User: The target is the SKP1-like protein of Dioscorea zingiberensis, possibly just one domain of it: MVGVKKKMVTLVSSDGVEFVVEKRVAEQSLFIKNALNEGGVEEKVMIPIPKVTSDTLSSVLEYCEKHASATEFQENEIEEWDKEYIEKADLDLLYYLLQASYSMSIMGLMELGAKKVASLIRGKSPQEIRELFNIKNDFTPEQEEEIRREMQWNYE

The starting design is a 63-residue minibinder: MIEALLRIMDIFLSEAEPESPEEAYYILSLAPKLLEEEDSEESEEVVELIKNKAKEVVKKMRQ

A model of the two together, with the target as the first chain:
Amino acid sequence: MVGVKKKMVTLVSSDGVEFVVEKRVAEQSLFIKNALNEGGVEEKVMIPIPKVTSDTLSSVLEYCEKHASATEFQENEIEEWDKEYIEKADLDLLYYLLQASYSMSIMGLMELGAKKVASLIRGKSPQEIRELFNIKNDFTPEQEEEIRREMQWNYE
Amino acid sequence: MIEALLRIMDIFLSEAEPESPEEAYYILSLAPKLLEEEDSEESEEVVELIKNKAKEVVKKMRQ
């Protein structure tokens, strides 16, 4: 009988930590899925994940493992899992998860993170939001004024 | 990249429910800032996208 083998891939975080995971888990990332389709089919694959630290990548892979098995769960069970998953992330992790899911093309995680960010900013002033996320690349006063002028024309 | 930004902006609008044009503009501008690593974003294209989306939201608020 020809055996069915689990295909494994090694992901390497930006701080050099190796994560050995099943290919089906890694392929929750479209970035990884595309990389694997272009590579060879038989050999151990090592994929560097730039700009994603091991702490962040560990959390990303937790999401990917759950969602790789999603057909084994009811839709509302997955939704409740996602809610608990994102609620336990502190603000720093949430910020990094959003960036990682975007760069790794994990749309479900990106949307989950975006929904959490939206809930945190709801009802807050721009200054409160800047302080919450420690945003460094804010618009200059000149950029804000230019855009404000354009928006005022559309009011009228 | 642009498709992901548009999706995040739609989520921000639907979930944060801004109550003023200034709030709408700022939360839409937040998406590229949270994803931005350096000045590698396509600032002119992204800024124009934000302006267009904000104009649509402002028109709806005035109705």

Where does it sit?

Expert: Its first two helices lie against a largely nonpolar, helical surface of the target. Helix 1 runs along target Tyr102, Met110, Ala114 and Ala118, while helix 2 reaches Leu98, Ile121, Ile129, Phe133 and Phe139. Helix 3 touches the edge, near target Glu150. All structures and outcomes here come from a prediction model, so real binding may differ.

User: The first round substitutes I8E in binder helix 1, where Ile8 packs against target Met110 and Ala114. What happens?

Expert: Computed binding goes down. Glu8 keeps Met110 but loses Ala114, and burying a charge against this nonpolar patch is probably costly. The starting design remains the parent sequence, the best so far, on which each round builds.

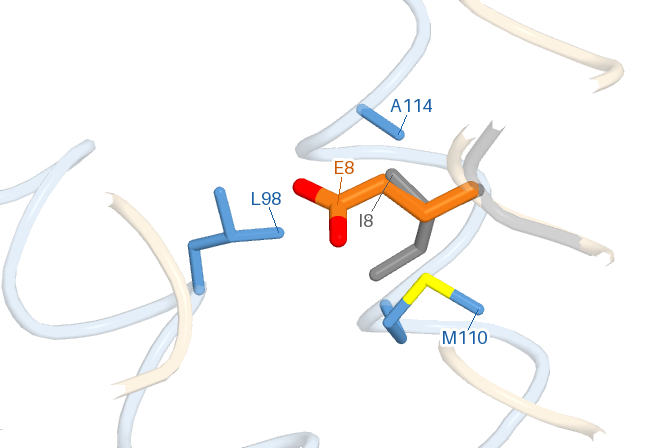
I8E beside target Leu98, Met110 and Ala114, with the old side chain gray, the new one orange and target residues blue. Dashes in these pictures mark polar contacts in a single prediction; the text counts only contacts that most of the models share.

User: What about E15P? Glu15, late in helix 1, rests on target Lys115 and Ala118.

Expert: The predicted loss is large, and the model cannot place the binder confidently. Proline lacks a backbone hydrogen-bond donor and probably distorts the helix.

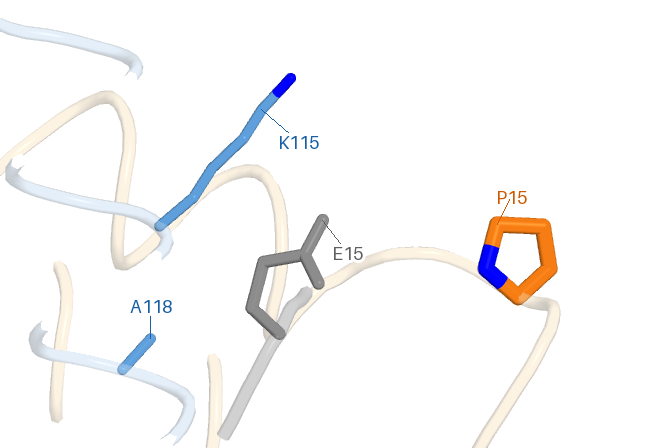
E15P overlaid on the parent's pose, with target Lys115 and Ala118.

User: And S29N in helix 2, where Ser29 only grazes target Phe139?

Expert: Predicted affinity is higher. Asn29 packs against Phe139, suggesting that the longer side chain fills a gap, although binder Tyr26 loses target Arg130. S29N joins the parent sequence.

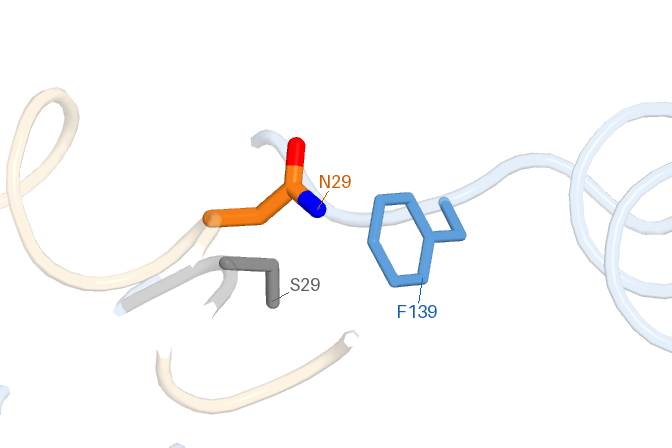
S29N beside target Phe139.

User: Next is I8V+F12Y+Y25F. Ile8 touches target Met110 and Ala114, Phe12 touches Ala114 and Val117, and Tyr25 touches Ile147 and Met151.

Expert: Computed binding goes down sharply, leaving no reliable pose. Tyr12 might push a hydroxyl into a nonpolar spot, but the three effects cannot be separated.

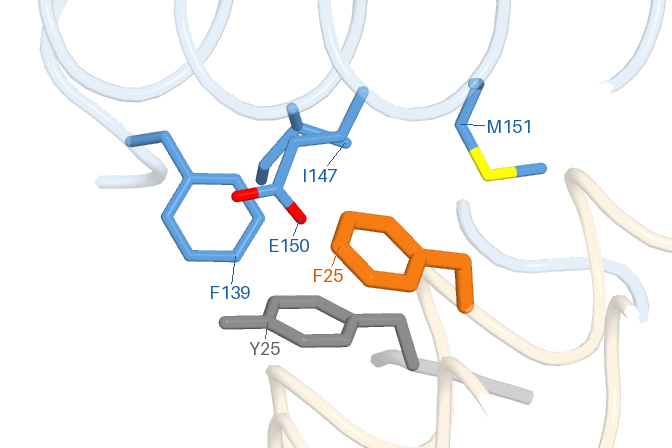
Y25F with target Phe139, Ile147, Glu150 and Met151.

User: How does E15W+A16L+L35Y fare? Glu15 meets target Lys115 and Ala118, Ala16 meets Ala118 and Ile121, and Leu35 meets Leu98 and Tyr102.

Expert: It is predicted to destabilize the complex greatly. Without a trustworthy pose, crowding is only a guess, though all three substitutions add bulk at the interface.

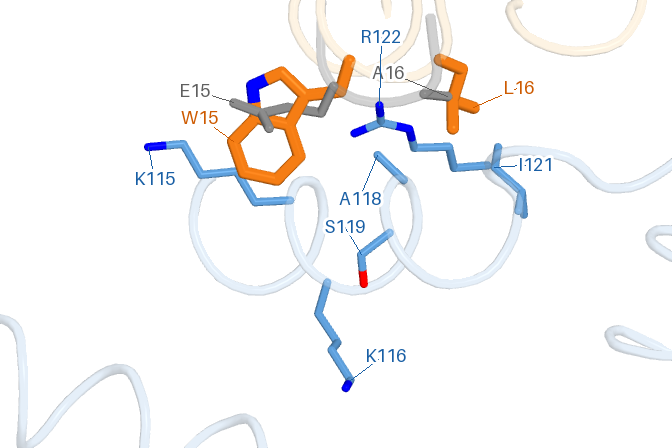
E15W and A16L overlaid on the parent's pose, near target Lys115, Ala118, Ile121 and Arg122.

User: Then A16P+K33R+K55F? Ala16 lies on target Ala118 and Ile121, Lys33 brushes the loop from Asn137 to Phe139, and Lys55 has no lasting contact.

Expert: That brings a large predicted loss, with the binder's placement uncertain. Proline could disturb the end of helix 1, but its effect is not isolated.

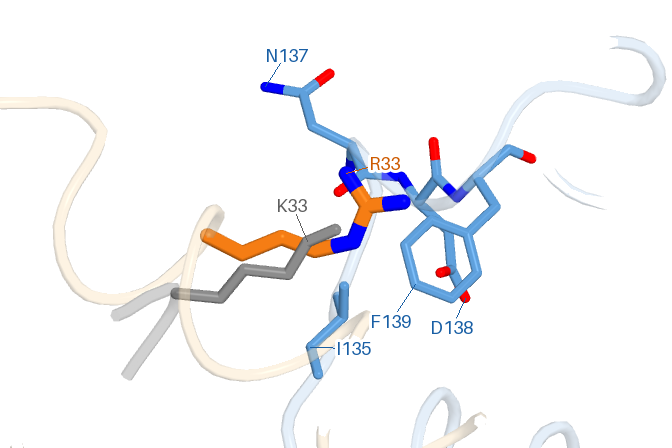
K33R overlaid on the parent's pose, with target Ile135, Asn137, Asp138 and Phe139.

User: What does L30V do? Leu30, in helix 2, packs against target Ile129.

Expert: Predicted affinity is much lower. Val30 only skims target Ile121, Ile129 and Ile135. Valine is shorter and less suited to helices, so being nonpolar is apparently not enough: this position seems to need leucine's reach.

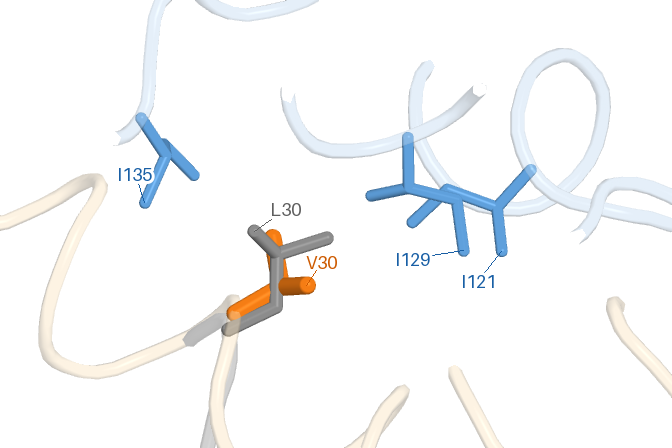
L30V among target Ile121, Ile129 and Ile135.

User: Consider F12I+E15D+N29F. Phe12 sits on target Ala114 and Val117, Glu15 on Lys115 and Ala118, and Asn29 on Phe139.

Expert: Computed binding goes down steeply. Ile12 trades its predecessor's partners for Ala118, Asp15 hardly reaches the target, and the start of helix 1 loses contacts with target Tyr102 and Met110. Phe29 adds Ile147, but that may not offset a loosened first helix.

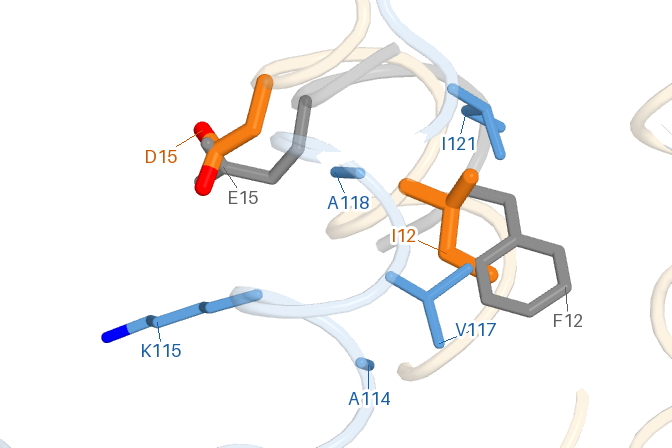
F12I and E15D with target Ala114, Lys115, Val117, Ala118 and Ile121.

User: And K51R? In the parent, this helix 3 lysine has no persistent target contact.

Expert: Predicted affinity is about the same. Arg51 forms a salt bridge with target Glu150, but an exposed ion pair competes with water and may add little. The parent keeps lysine.

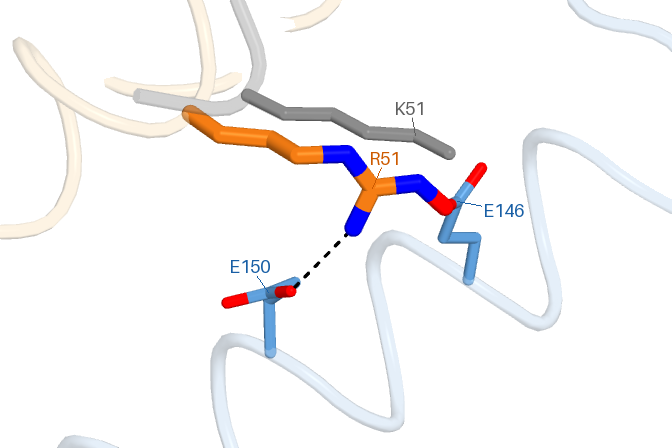
K51R near target Glu146 and Glu150.

User: Now A16L+Y26W+K33A. Ala16 contacts target Ala118 and Ile121, Tyr26 contacts Pro126, Ile129 and Phe139, and Lys33 lightly touches Asn137 to Phe139.

Expert: The result is a predicted loss. Leu16 adds target Arg122 and Ala33 stays marginal, while Trp26 holds only Pro126. The broad ring may fit this hollow poorly, though the other substitutions could contribute.

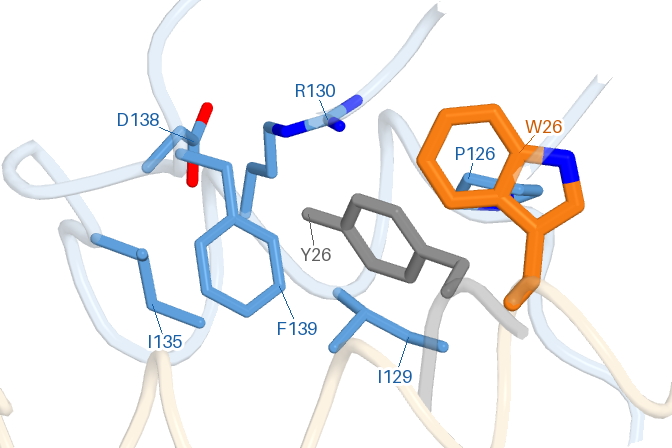
Y26W with target Pro126, Ile129, Arg130, Ile135 and Phe139.

User: What of A4L+L35A+E36Q? Ala4 packs against target Tyr102 and Met110, Leu35 against Leu98 and Tyr102, and Glu36 against Gln99.

Expert: Computed binding hardly moves, so the parent stands. Leu4 adds target Ser105 and Met107, and Gln36 hydrogen-bonds to Gln99 and Tyr102, but Ala35 loses Leu98. These changes may cancel.

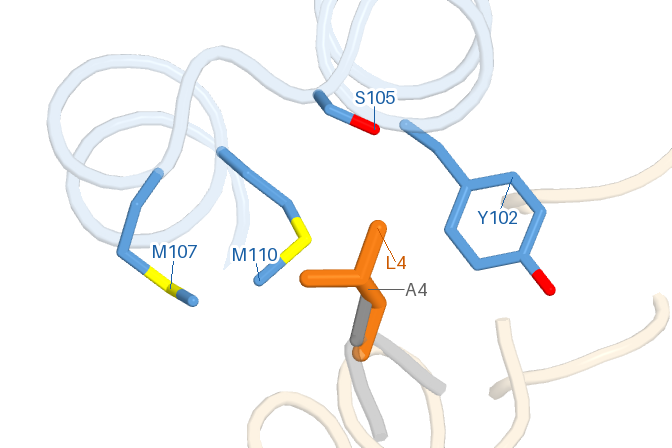
A4L with target Tyr102, Ser105, Met107 and Met110.

User: How about I8L+A16Y+E36L? Ile8 rests on target Met110 and Ala114, Ala16 on Ala118 and Ile121, and Glu36 on Gln99.

Expert: Predicted affinity is far lower, and the binder shifts. Leu8 keeps the same partners, Tyr16 swaps Ala118 for Arg122, and Leu36 nearly leaves Gln99. Helix 2 loses contacts with target Leu98 and Ile129. Perhaps the large tyrosine levers the binder out of place.

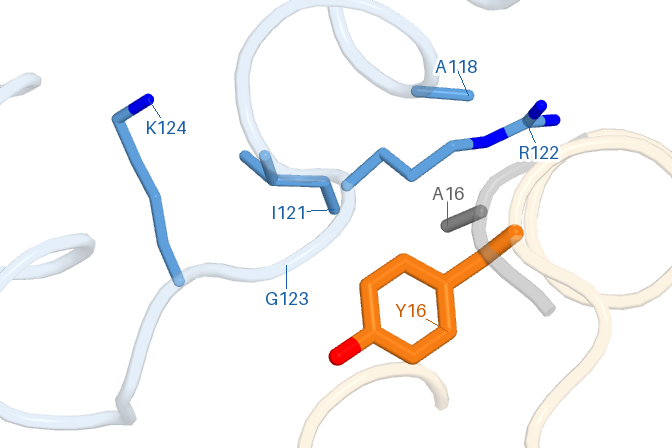
A16Y with target Ala118, Ile121, Arg122 and Lys124.

User: Next comes I8T+E22A+K33R. Ile8 packs on target Met110 and Ala114, Glu22 grazes Met151, and Lys33 grazes Asn137 to Phe139.

Expert: There is no clear predicted change, and nothing is kept. Thr8 loosens its contacts and Ala22 remains peripheral, while Arg33 packs on target Asn137 and Phe139 and hydrogen-bonds with the loop. A better hold there may balance weaker packing in helix 1.

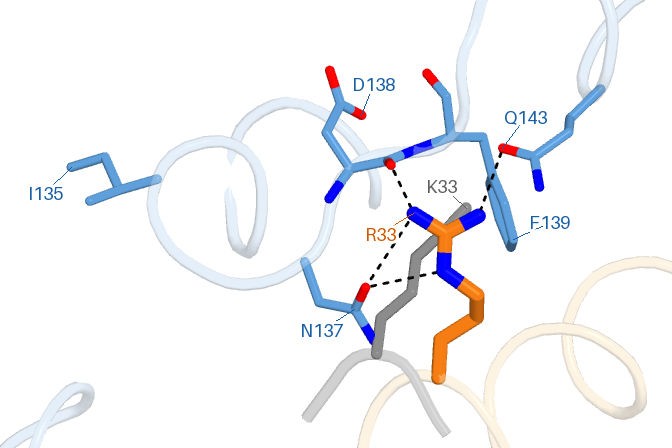
K33R with target Ile135, Asn137, Asp138 and Phe139.

User: And V58I, in helix 3, where Val58 touches target Tyr155?

Expert: Computed binding stays level. Ile58 contacts target Met151 instead, seemingly an even trade at the rim, and valine stays.

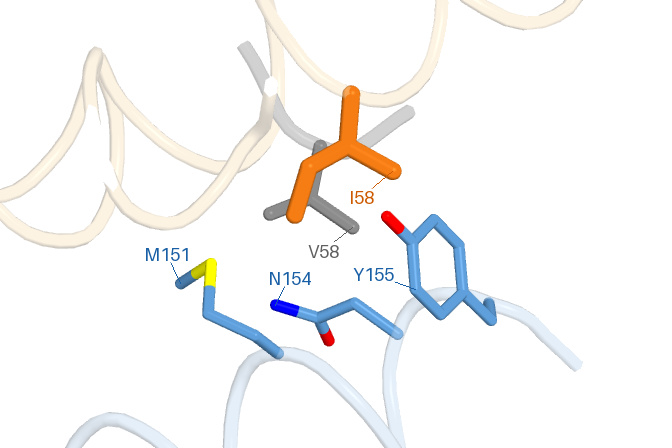
V58I near target Met151, Asn154 and Tyr155.

User: What happens with I8V+Y26L+K33R? Ile8 contacts target Met110 and Ala114, Tyr26 contacts Pro126, Ile129 and Phe139, and Lys33 skims Asn137 to Phe139.

Expert: The combination is predicted to stabilize the complex and becomes the parent sequence. Val8 keeps its partners, and Arg33 makes only light contacts. Leu26 retains tyrosine's partners and adds target Arg130 and Ile135, while binder Glu22 gains a salt bridge to Arg130. Leucine plausibly settles into the hollow better than a ring, although no variant tests it alone.

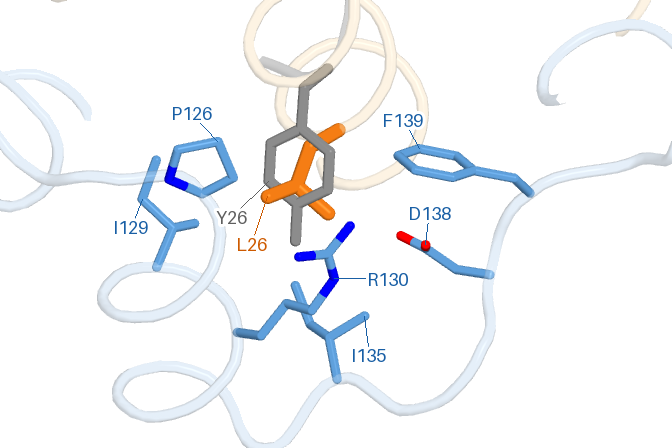
Y26L with target Pro126, Ile129, Arg130, Ile135 and Phe139.

User: Then L5M+L26G+I27E? Leu5 brushes target Tyr102, Leu26 fills that hollow, and Ile27 packs against Ile121.

Expert: The predicted loss is large, and the pose moves. Met5 has no stable contact, Gly26 only grazes target Pro126 and Ile129, and Glu27 sets a charge against Ile121. Binder Glu22 also loses its salt bridge. Emptying the hollow and adding charge to a nonpolar face probably both hurt.

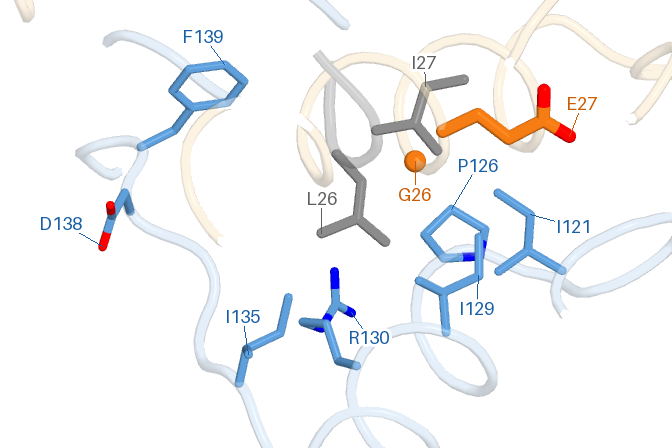
L26G and I27E with target Ile121, Pro126, Ile129, Arg130 and Phe139.

User: What about A16I+E37G+L49A? Ala16 touches target Ala118 and Ile121, Glu37 in a binder loop pairs with the target's Lys51, and Leu49 has no regular target contact.

Expert: Computed binding goes up, and all three enter the parent sequence. Ile16 keeps alanine's partners, Gly37 gives up the salt bridge, and Ala49 stays off the interface. Binder Tyr25 gains a hydrogen bond to target Glu146. Isoleucine may fill its space more snugly, but the contacts do not clearly explain the gain.

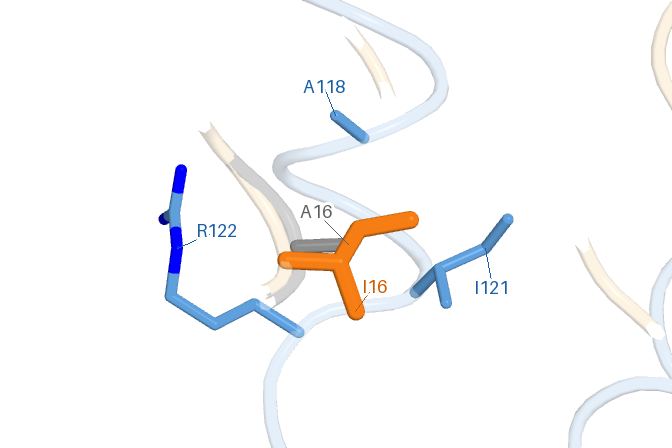
A16I with target Ala118, Ile121 and Arg122.

User: And A24V+E48K+K55R? Ala24 and Glu48 make no sustained target contact, and Lys55 just reaches target Glu146.

Expert: Predicted affinity is essentially unchanged, so the parent is retained. Val24 and Lys48 remain off the interface. Arg55 forms a salt bridge with Glu146, another rim ion pair that seems to add little.

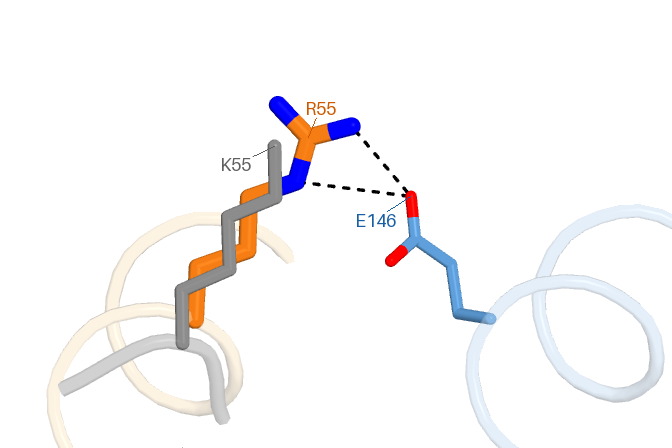
K55R beside target Glu146.

User: Which design comes out best overall?

Expert: The one carrying I8V+A16I+Y26L+S29N+K33R+E37G+L49A: MIEALLRVMDIFLSEIEPESPEEAYLILNLAPRLLEGEDSEESEEVVEAIKNKAKEVVKKMRQ

Its predicted affinity is far higher than the starting design's, and its interface is modelled with confidence. In that structure, binder Asn29 hydrogen-bonds to target Gln143, Leu30 packs against Phe133, and Arg33 hydrogen-bonds to the backbone of Phe133 and Asn134.

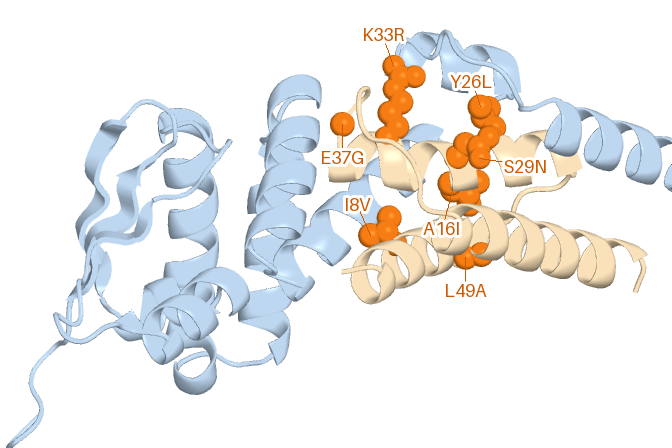
The final complex, with the target pale blue, the binder pale orange and side chains that differ from the start as orange spheres.

User: So what does this target want from a binder?

Expert: The predictions favor closely fitted nonpolar side chains along two intact helices. In helix 1, binder Val8, Ile11, Phe12 and Ile16 cover the target from Met110 to Ile121. In helix 2, Leu26 fills the hollow between target Pro126 and Phe139, Leu30 supplies reach, and Leu34 and Leu35 cover the area around target Leu98. Medium aliphatic side chains look suitable at binder positions 8, 16 and 26, though the retained ones all arrive alongside other substitutions.

Polar groups suit the borders. Asparagine at binder position 29 gives the only predicted gain from a lone substitution, while Arg33 and Glu22 pair with the target's loop backbone and Arg130, respectively. Extra salt bridges from helix 3 make little computed difference.

The predictions argue against a charge at binder position 8, proline at 15 and shortening Leu30 to valine. Less certainly, since these come in combinations, they also disfavor replacing Phe12, tyrosine at 16, tryptophan or glycine at 26, and glutamate at 27.